A helical surface that mixes small hydrophobic patches with exposed charges poses an awkward problem: a binder must cover the nonpolar atoms without stripping water from charged groups it cannot pair. The target here was a four helix bundle protein from a Bdellovibrionales bacterium, and the binder was a nanobody.

Target sequence: MFSHEKFQAYQLSICYWESVLTLLDKIPSGNSVLKDQLIRAASSISLNIAEGCGRLEERDRKRFFAIARGSAMECAAISDLLVRREPSLLDVTEQSKEDLLSIVKILSTVILKRGRGQGRSQGSRGLRG

Starting nanobody: QVQLVESGGGLVQAGGSLRLSCAASGFTDGIDVMAWYRQAPGKEREWVAAIFVIDGDTKYADSVKGRFTISRDNAKNTVYLQMNSLKPEDTAVYYCYVSLNRGYWGQGTQVTVSA

Predicted structure:
């Protein structure tokens, strides 16, 4: 099992991706630019979390988690734009925005955490990020 | 906690008018969007109208444009739906919907338009 598969933010990003796939089927014609932007931003969340989990150096991990966090905020903004164009999508976007908020909170916590290494015990000092 | 209290439904003859209201309470942060949906027997729930709180912009389903008006009381988190020139096909349960970080639904109020 890859390390990113155990990370709650990654698991939520996969749930969000499934919500996006469902939403895309409901978006009326004439919205191809916003649909493409949503696909790109949504996939970027999962891919950057996975890349961050694959990095050995904590500062590198936090950098990729920050990119993923930014992509989650971008998805929320794209959803707001979609609702302004297609107000009938209001209810179907609402649960997916809850998932985005959870992703942002988890990533913020990890990014802002002071540099304690994984497996740190009493007296151990990991590299600081 | 969050409460949505709907009122104003009832029975009306075709061509008549009704005004629905929905009072939202228990919100500590700003509401993003207030909306009305409806569900006729045997049909899926459909969006009717929305008002965007930040700028007061309003949007309507094509089936109600020119007949229905959504508005809100800025001071009280209350949304209204003025329904004019009612038709039998407007018969449905009307639901208040309020969006913040998540969506909240009212219990619904019955509107019945007789021929």
């Amino acid at each position: 099992m890859f390390s990113h598969e155990k990370f709650q933010a990654y698991q939520l990003s996969i749930c969000y991706w499934e919500s996006v796939l469902t939403l895309l089927d409901k978006i009326p014609s004439g919205n191809s630019v916003l649909k493409d932007q949503l696909i790109r931003a949504a996939s970027s969340i999962s891919l950057n979390i996975a890349e961050g989990c694959g990095r050995l150096e904590e500062r590198d991990r936090k950098r990729f988690f920050a990119i993923a966090r930014g992509s989650a905020m971008e998805c929320a903004a794209i959803s707001d734009l979609l609702v302004r164009r297609e107000p009938s999508l209001l209810d179907v976007t609402e649960q997916s925005k809850e998932d985005l908020l959870s992703i942002v909170k988890i990533l913020s916590t990890v990014i802002l955490k002071r540099g304690r290494g994984q497996g740190r015990s009493q007296g151990s000092r990991g590299l600081r990020g | 906690q969050v409460q949505l209290v709907e009122s104003g439904g009832g029975l009306v003859q075709a061509g008549g008018s009704l005004r629905l209201s929905c009072a939202a309470s228990g919100f500590t942060d700003g509401i993003d969007v207030m909306a009305w949906y409806r569900q006729a027997p045997g049909k899926e729930r459909e969006w009717v109208a929305a008002i965007f709180v930040i700028d007061g912009d309003t949007k309507y389903a094509d089936s109600v444009k020119g007949r229905f008006t959504i508005s809100r009381d800025n001071a009280k988190n209350t949304v209204y739906l003025q329904m004019n020139s009612l038709k039998p096909e407007d018969t449905a349960v009307y639901y208040c919907y309020v969006s913040l970080n998540r969506g909240y639904w009212g219990q619904g109020t019955q509107v019945t338009v007789s021929a």

Residues are numbered sequentially along each chain, not by an antibody scheme. All structures were predicted, and every effect came from comparing modelled interfaces rather than from measurement. Each trial was judged against the parent, the best design up to that point.

The first trial, F52N, replaced the CDR2 phenylalanine that rested against the target's Val83 and Arg84. The variant was a far poorer predicted binder. It could not be placed reliably, perhaps because a small amide cannot cover the nonpolar surface that the ring did.

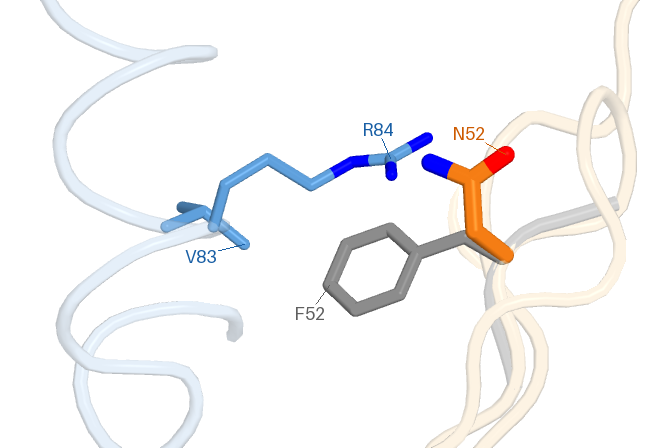
F52N laid onto the parent's pose beside target Val83 and Arg84, with the old side chain gray, the new one orange and target residues blue. Each close-up shows one of several predicted models, with close polar atoms joined by dashes; the text counts only contacts that most of the models share.

F52S changed the same ring, together with L100P at a CDR3 leucine that grazed target Glu94. Predicted binding was sharply reduced, and the pose was uncertain. Either the lost ring or proline's constraint on the loop could have been responsible.

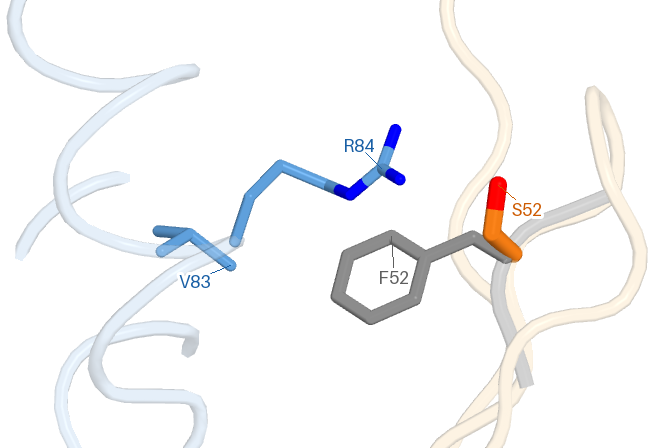
F52S with target Val83 and Arg84.

F52Y added a hydroxyl to that ring, while N101H replaced a CDR3 asparagine lying loosely near the target's Glu94, Glu98 and Leu101. The pair underperformed in silico and gave no dependable pose. Burying an unpaired hydroxyl can be costly, but the histidine's share was unknown.

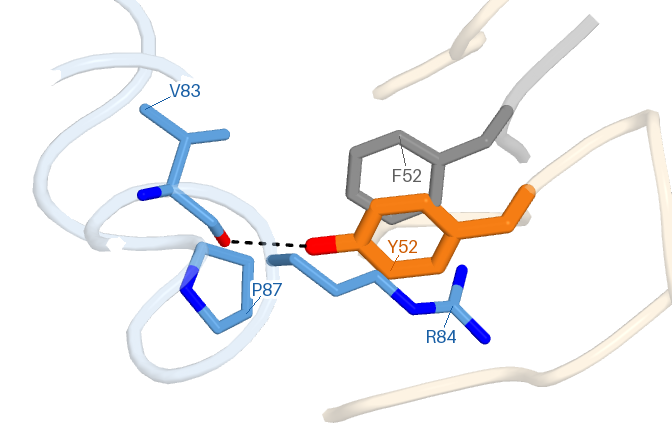
F52Y with target Val83, Arg84 and Pro87.

S99A removed a CDR3 hydroxyl that hydrogen-bonded to target Glu94. This was computed to be favorable, and the variant became the parent. Alanine sat against Glu94, although binder Arg102 lost its backbone hydrogen bond to that residue and binder Asp32 came near the like-charged target Asp80. Close nonpolar contact may have been worth more here than a hydrogen bond competing with water.

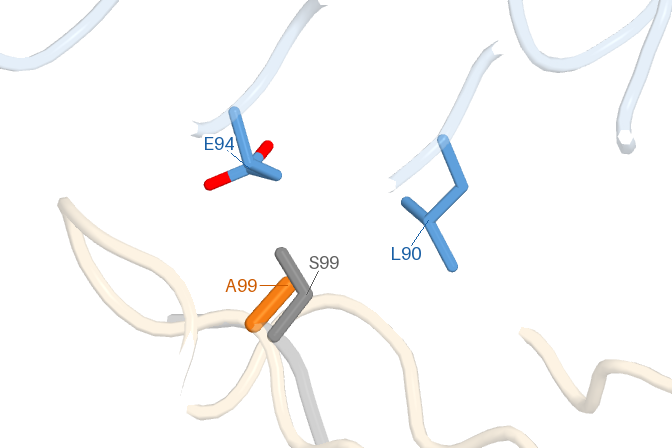
S99A with target Leu90 and Glu94.

Next, D32L removed the CDR1 charge near target Asp80 and Glu94, and F52H replaced the ring against target Val83 and Arg84. Together they were expected to hurt greatly. Leucine found no stable partner, and histidine kept Arg84 but lost Val83. Binder Asp57 also lost its salt bridge to Arg84, and binder Arg102 its packing against target Glu98. The smaller, more polar ring was a plausible cause, though it was not tested alone.

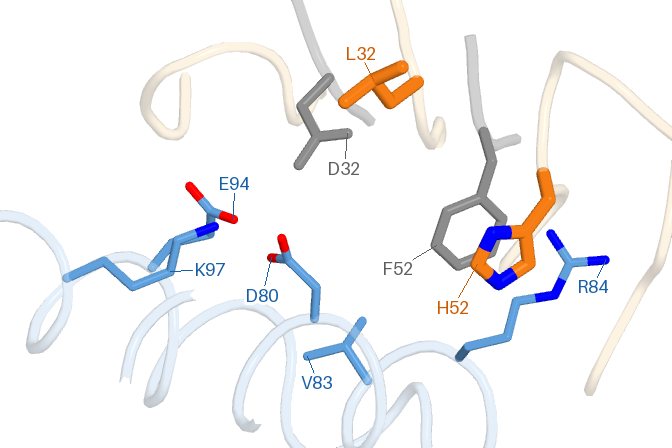
F52H and D32L with target Asp80, Val83, Arg84, Glu94 and Lys97.

G103K put a long cation in place of a CDR3 glycine at the edge of target Glu94 and Glu98. It was computed to be strongly unfavorable, leaving no trustworthy pose. Despite the nearby acids, the loop may have had no room for so long a side chain.

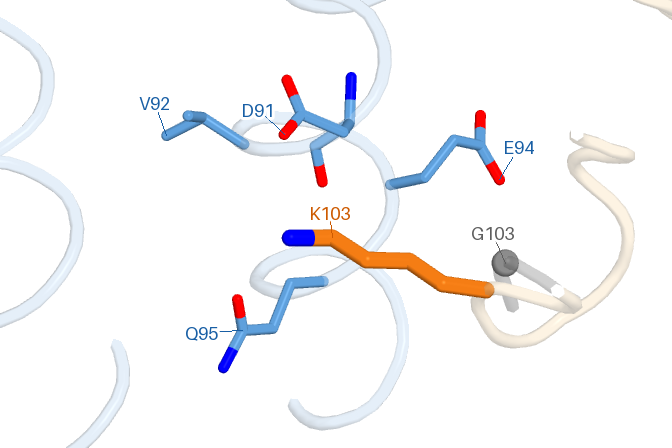
G103K laid onto the parent's pose, with target Asp91, Val92, Glu94 and Gln95.

F52W enlarged the ring lying against target Val83 and Arg84. Predicted binding improved, and the mutation was carried forward. Tryptophan kept both contacts, and binder Lys59 gained a hydrogen bond to the Arg84 backbone. A broad, mostly nonpolar face probably suited the valine and the arginine's long side chain better than the smaller or more polar residues tried.

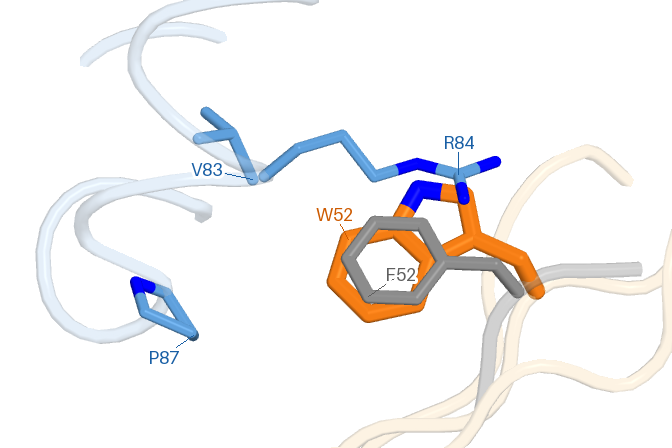
F52W with target Val83, Arg84 and Pro87.

K59P replaced that lysine, which also touched target Pro87, and R102Q neutralized the CDR3 arginine that lay along target Glu98 and formed a salt bridge with it. The variant underperformed badly in silico and had no reliable placement. Both side-chain interactions were at stake, and proline may also have distorted its strand.

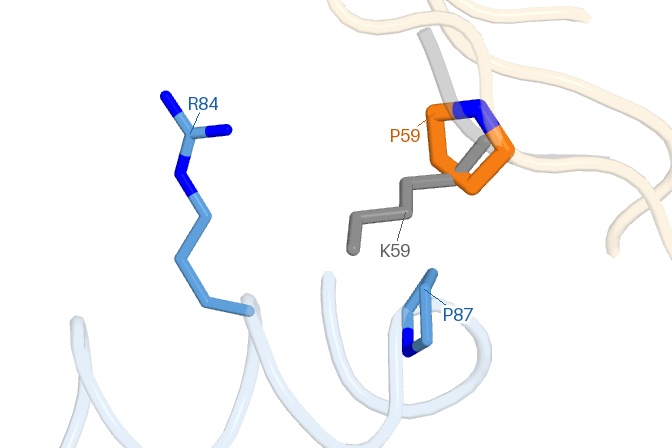
K59P with target Arg84 and Pro87.

V33F enlarged a CDR1 valine in contact with target Leu90. The result was a much poorer predicted binder, with an unresolved pose. A rigid ring was probably too bulky for the space.

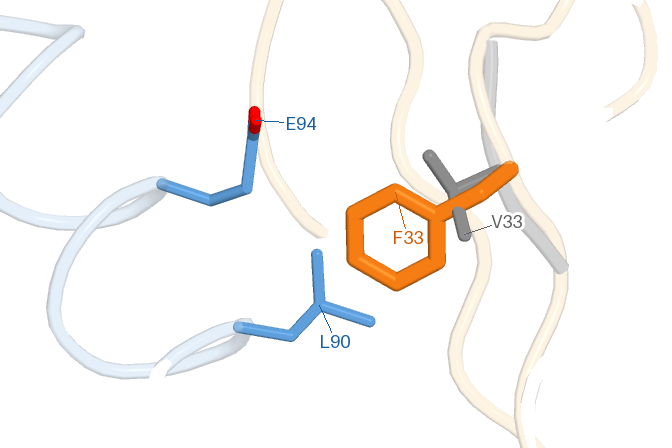
V33F laid onto the parent's pose, with target Leu90 and Glu94.

A35I enlarged a nearby CDR1 alanine that only brushed target Leu90. Predicted binding fell steeply, and no credible complex emerged. The branched side chain may have crowded either the target or the nanobody's own residues.

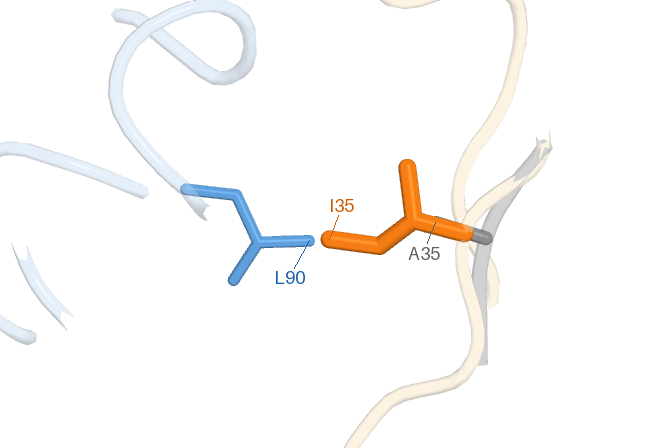
A35I laid onto the parent's pose, with target Leu90.

R102Y exchanged the arginine paired with target Glu98 for an aromatic residue. The change was expected to hurt. Tyrosine still lay against Glu98, but the salt bridge was gone, as was binder Lys59's hydrogen bond to the target backbone. Packing alone apparently could not replace the charge.

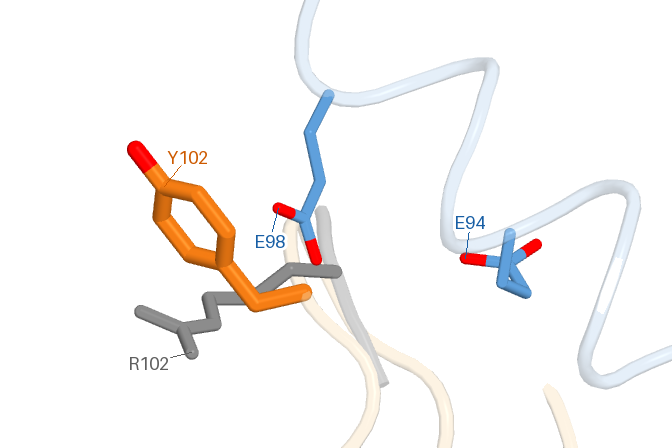
R102Y with target Glu94 and Glu98.

V33I lengthened the valine against target Leu90, and G103P replaced the glycine that skimmed target Glu94. This pair outperformed the parent in silico and took its place. Isoleucine stayed on Leu90, while proline met Glu94 and target Gln95. The backbones of binder Leu100 and Asn101 gained hydrogen bonds to Glu94, and binder Asp32 no longer lay close to that acid. Binder Tyr97 gained a hydrogen bond to target Asp91 as binder Tyr37 lost one. Proline may have set the loop's shape and isoleucine filled a small gap, but their contributions could not be separated.

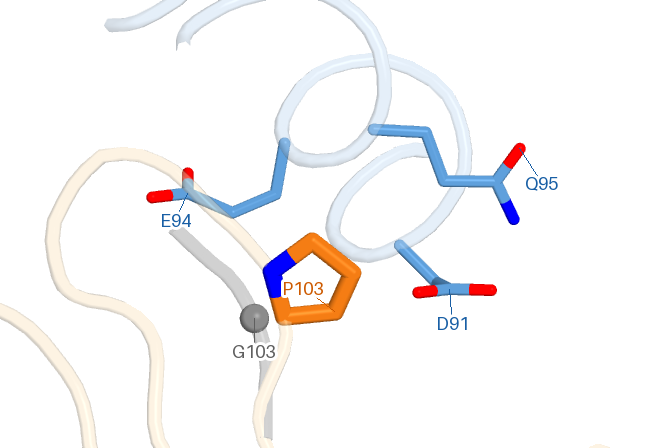
G103P with target Asp91, Glu94 and Gln95.

K59E reversed the charge of the lysine that touched target Arg84 and Pro87 and bonded to the Arg84 backbone. It was computed to be highly unfavorable, and the pose became uncertain. Glutamate cannot donate a hydrogen bond to a backbone carbonyl, which likely mattered more than any attraction to the arginine.

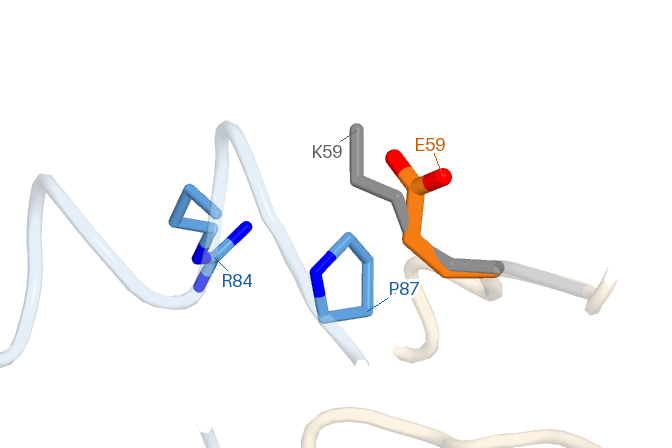
K59E laid onto the parent's pose, with target Arg84 and Pro87.

Y97W enlarged the CDR3 tyrosine that covered target Leu90 and Asp91 and hydrogen-bonded to the latter. It came with R102T, at the arginine that lay along target Glu98 and bonded through its backbone to Glu94. Predicted binding was reduced. Tryptophan kept the tyrosine's contacts and reached Glu94, while threonine hydrogen-bonded to Glu98. However, the backbone bonds from binder positions 100 and 102 to Glu94 disappeared, as did packing of binder Tyr37 on Asp91 and binder Lys59 on Arg84. Either mutation could have shifted the loop.

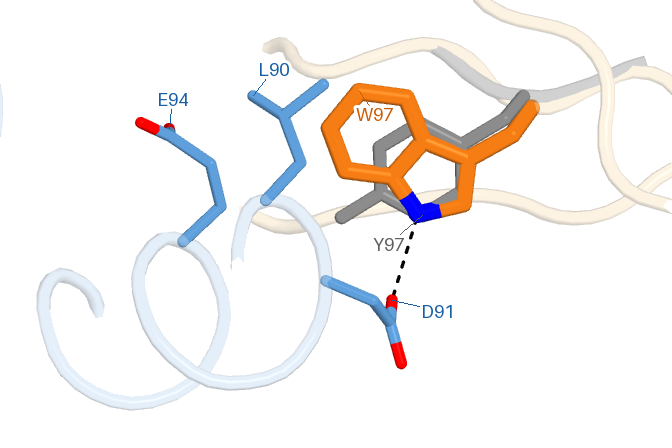
Y97W with target Leu90, Asp91 and Glu94.

Y97Q, made alone, replaced the same tyrosine over target Leu90 and Asp91 with a flexible amide. The variant was a far poorer predicted binder. Glutamine scarcely reached either residue, and binder Leu100 lost its backbone bond to target Glu94. The ring seemed both to cover the target and to support CDR3.

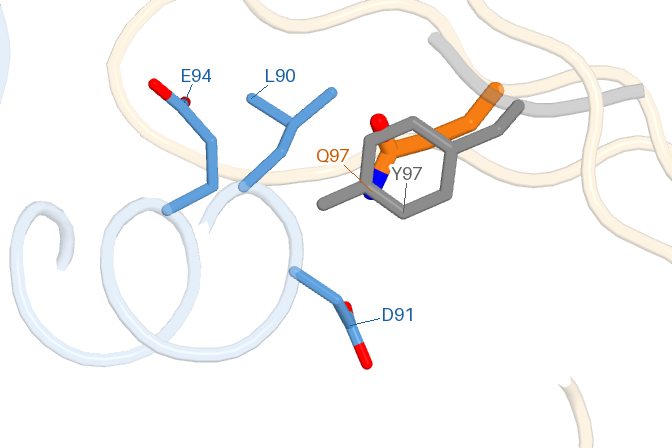
Y97Q with target Leu90, Asp91 and Glu94.

N101W replaced the binder asparagine that touched the target's Leu101 and bonded through its backbone to target Glu94 and Glu98. It underperformed in silico. Tryptophan kept those contacts and added target Lys97, while binder Lys59 stopped packing against target Arg84. These changes did not clearly explain the decline.

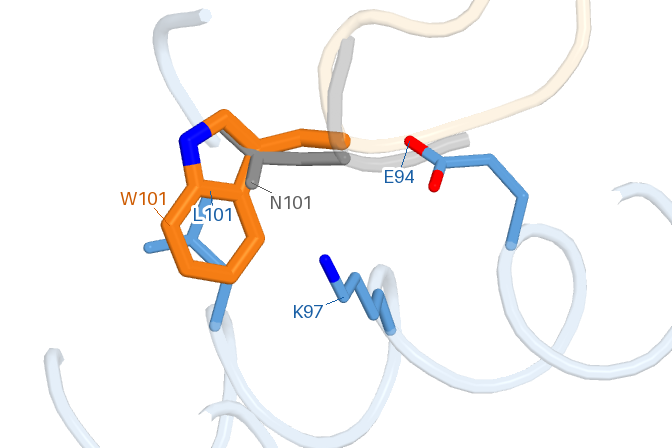
N101W with target Glu94, Lys97 and Leu101.

D57M removed a CDR2 aspartate that formed a salt bridge with target Arg84. The mutation was expected to help and was kept. Methionine made only glancing contact with Arg84, and binder Lys59 no longer packed against it, so the contacts offered no clear reason. With binder Asp55 still paired to the arginine, the neighboring acid may have been dispensable.

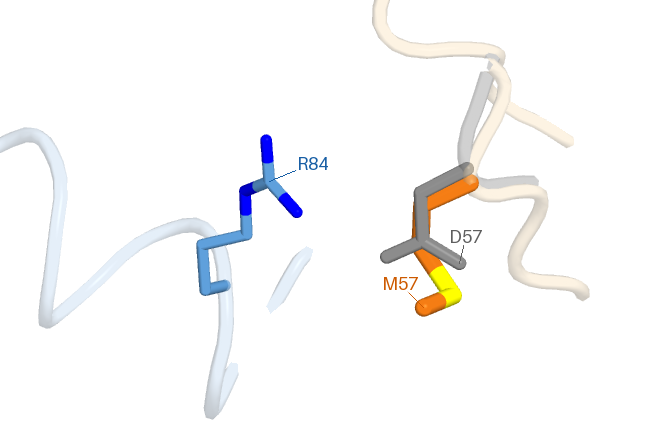
D57M with target Arg84.

That variant was the best overall, combining V33I, F52W, D57M, S99A and G103P. It was a far better predicted binder than the start, with a confidently modelled interface.

Final nanobody: QVQLVESGGGLVQAGGSLRLSCAASGFTDGIDIMAWYRQAPGKEREWVAAIWVIDGMTKYADSVKGRFTISRDNAKNTVYLQMNSLKPEDTAVYYCYVALNRPYWGQGTQVTVSA

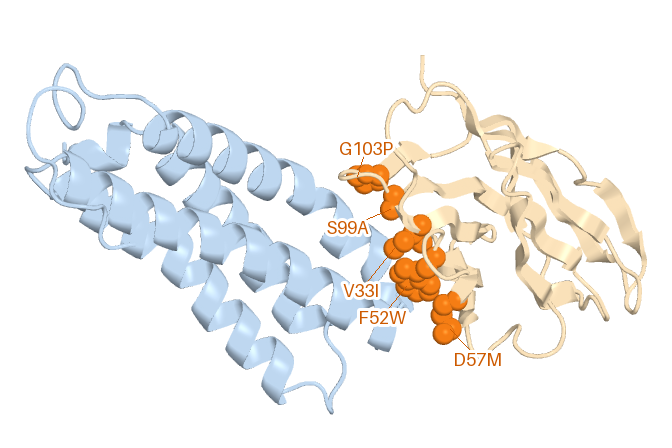
The final complex, with the target pale blue, the binder pale orange and side chains that differ from the start as orange spheres.

Overall, the predictions favored tryptophan at binder position 52 over target Val83, Arg84 and Pro87, flanked by Asp55 pairing with the arginine and Lys59 bonding to its backbone. Around target Leu90 and Asp91, they favored a modest aliphatic residue at binder position 33, alanine at 35 and tyrosine at 97. The framework's Tyr37 and Trp105 also met Asp91, and its Trp47 met target Pro87 and Ser88, though none was varied. Along target Glu94 and Glu98, the preferred CDR3 offered backbone hydrogen bonds, compact Ala99, Pro103 (tested only alongside Ile33) and a positive charge at 102.

The predictions argued against small or polar replacements for the rings at binder positions 52 and 97, large additions at 33, 35 and 101, and charges chosen only for their neighbors, such as Glu59 or Lys103. Fit appeared to matter more than adding polar contacts, since both the hydroxyl at 99 and the acid at 57 could be replaced with a predicted gain.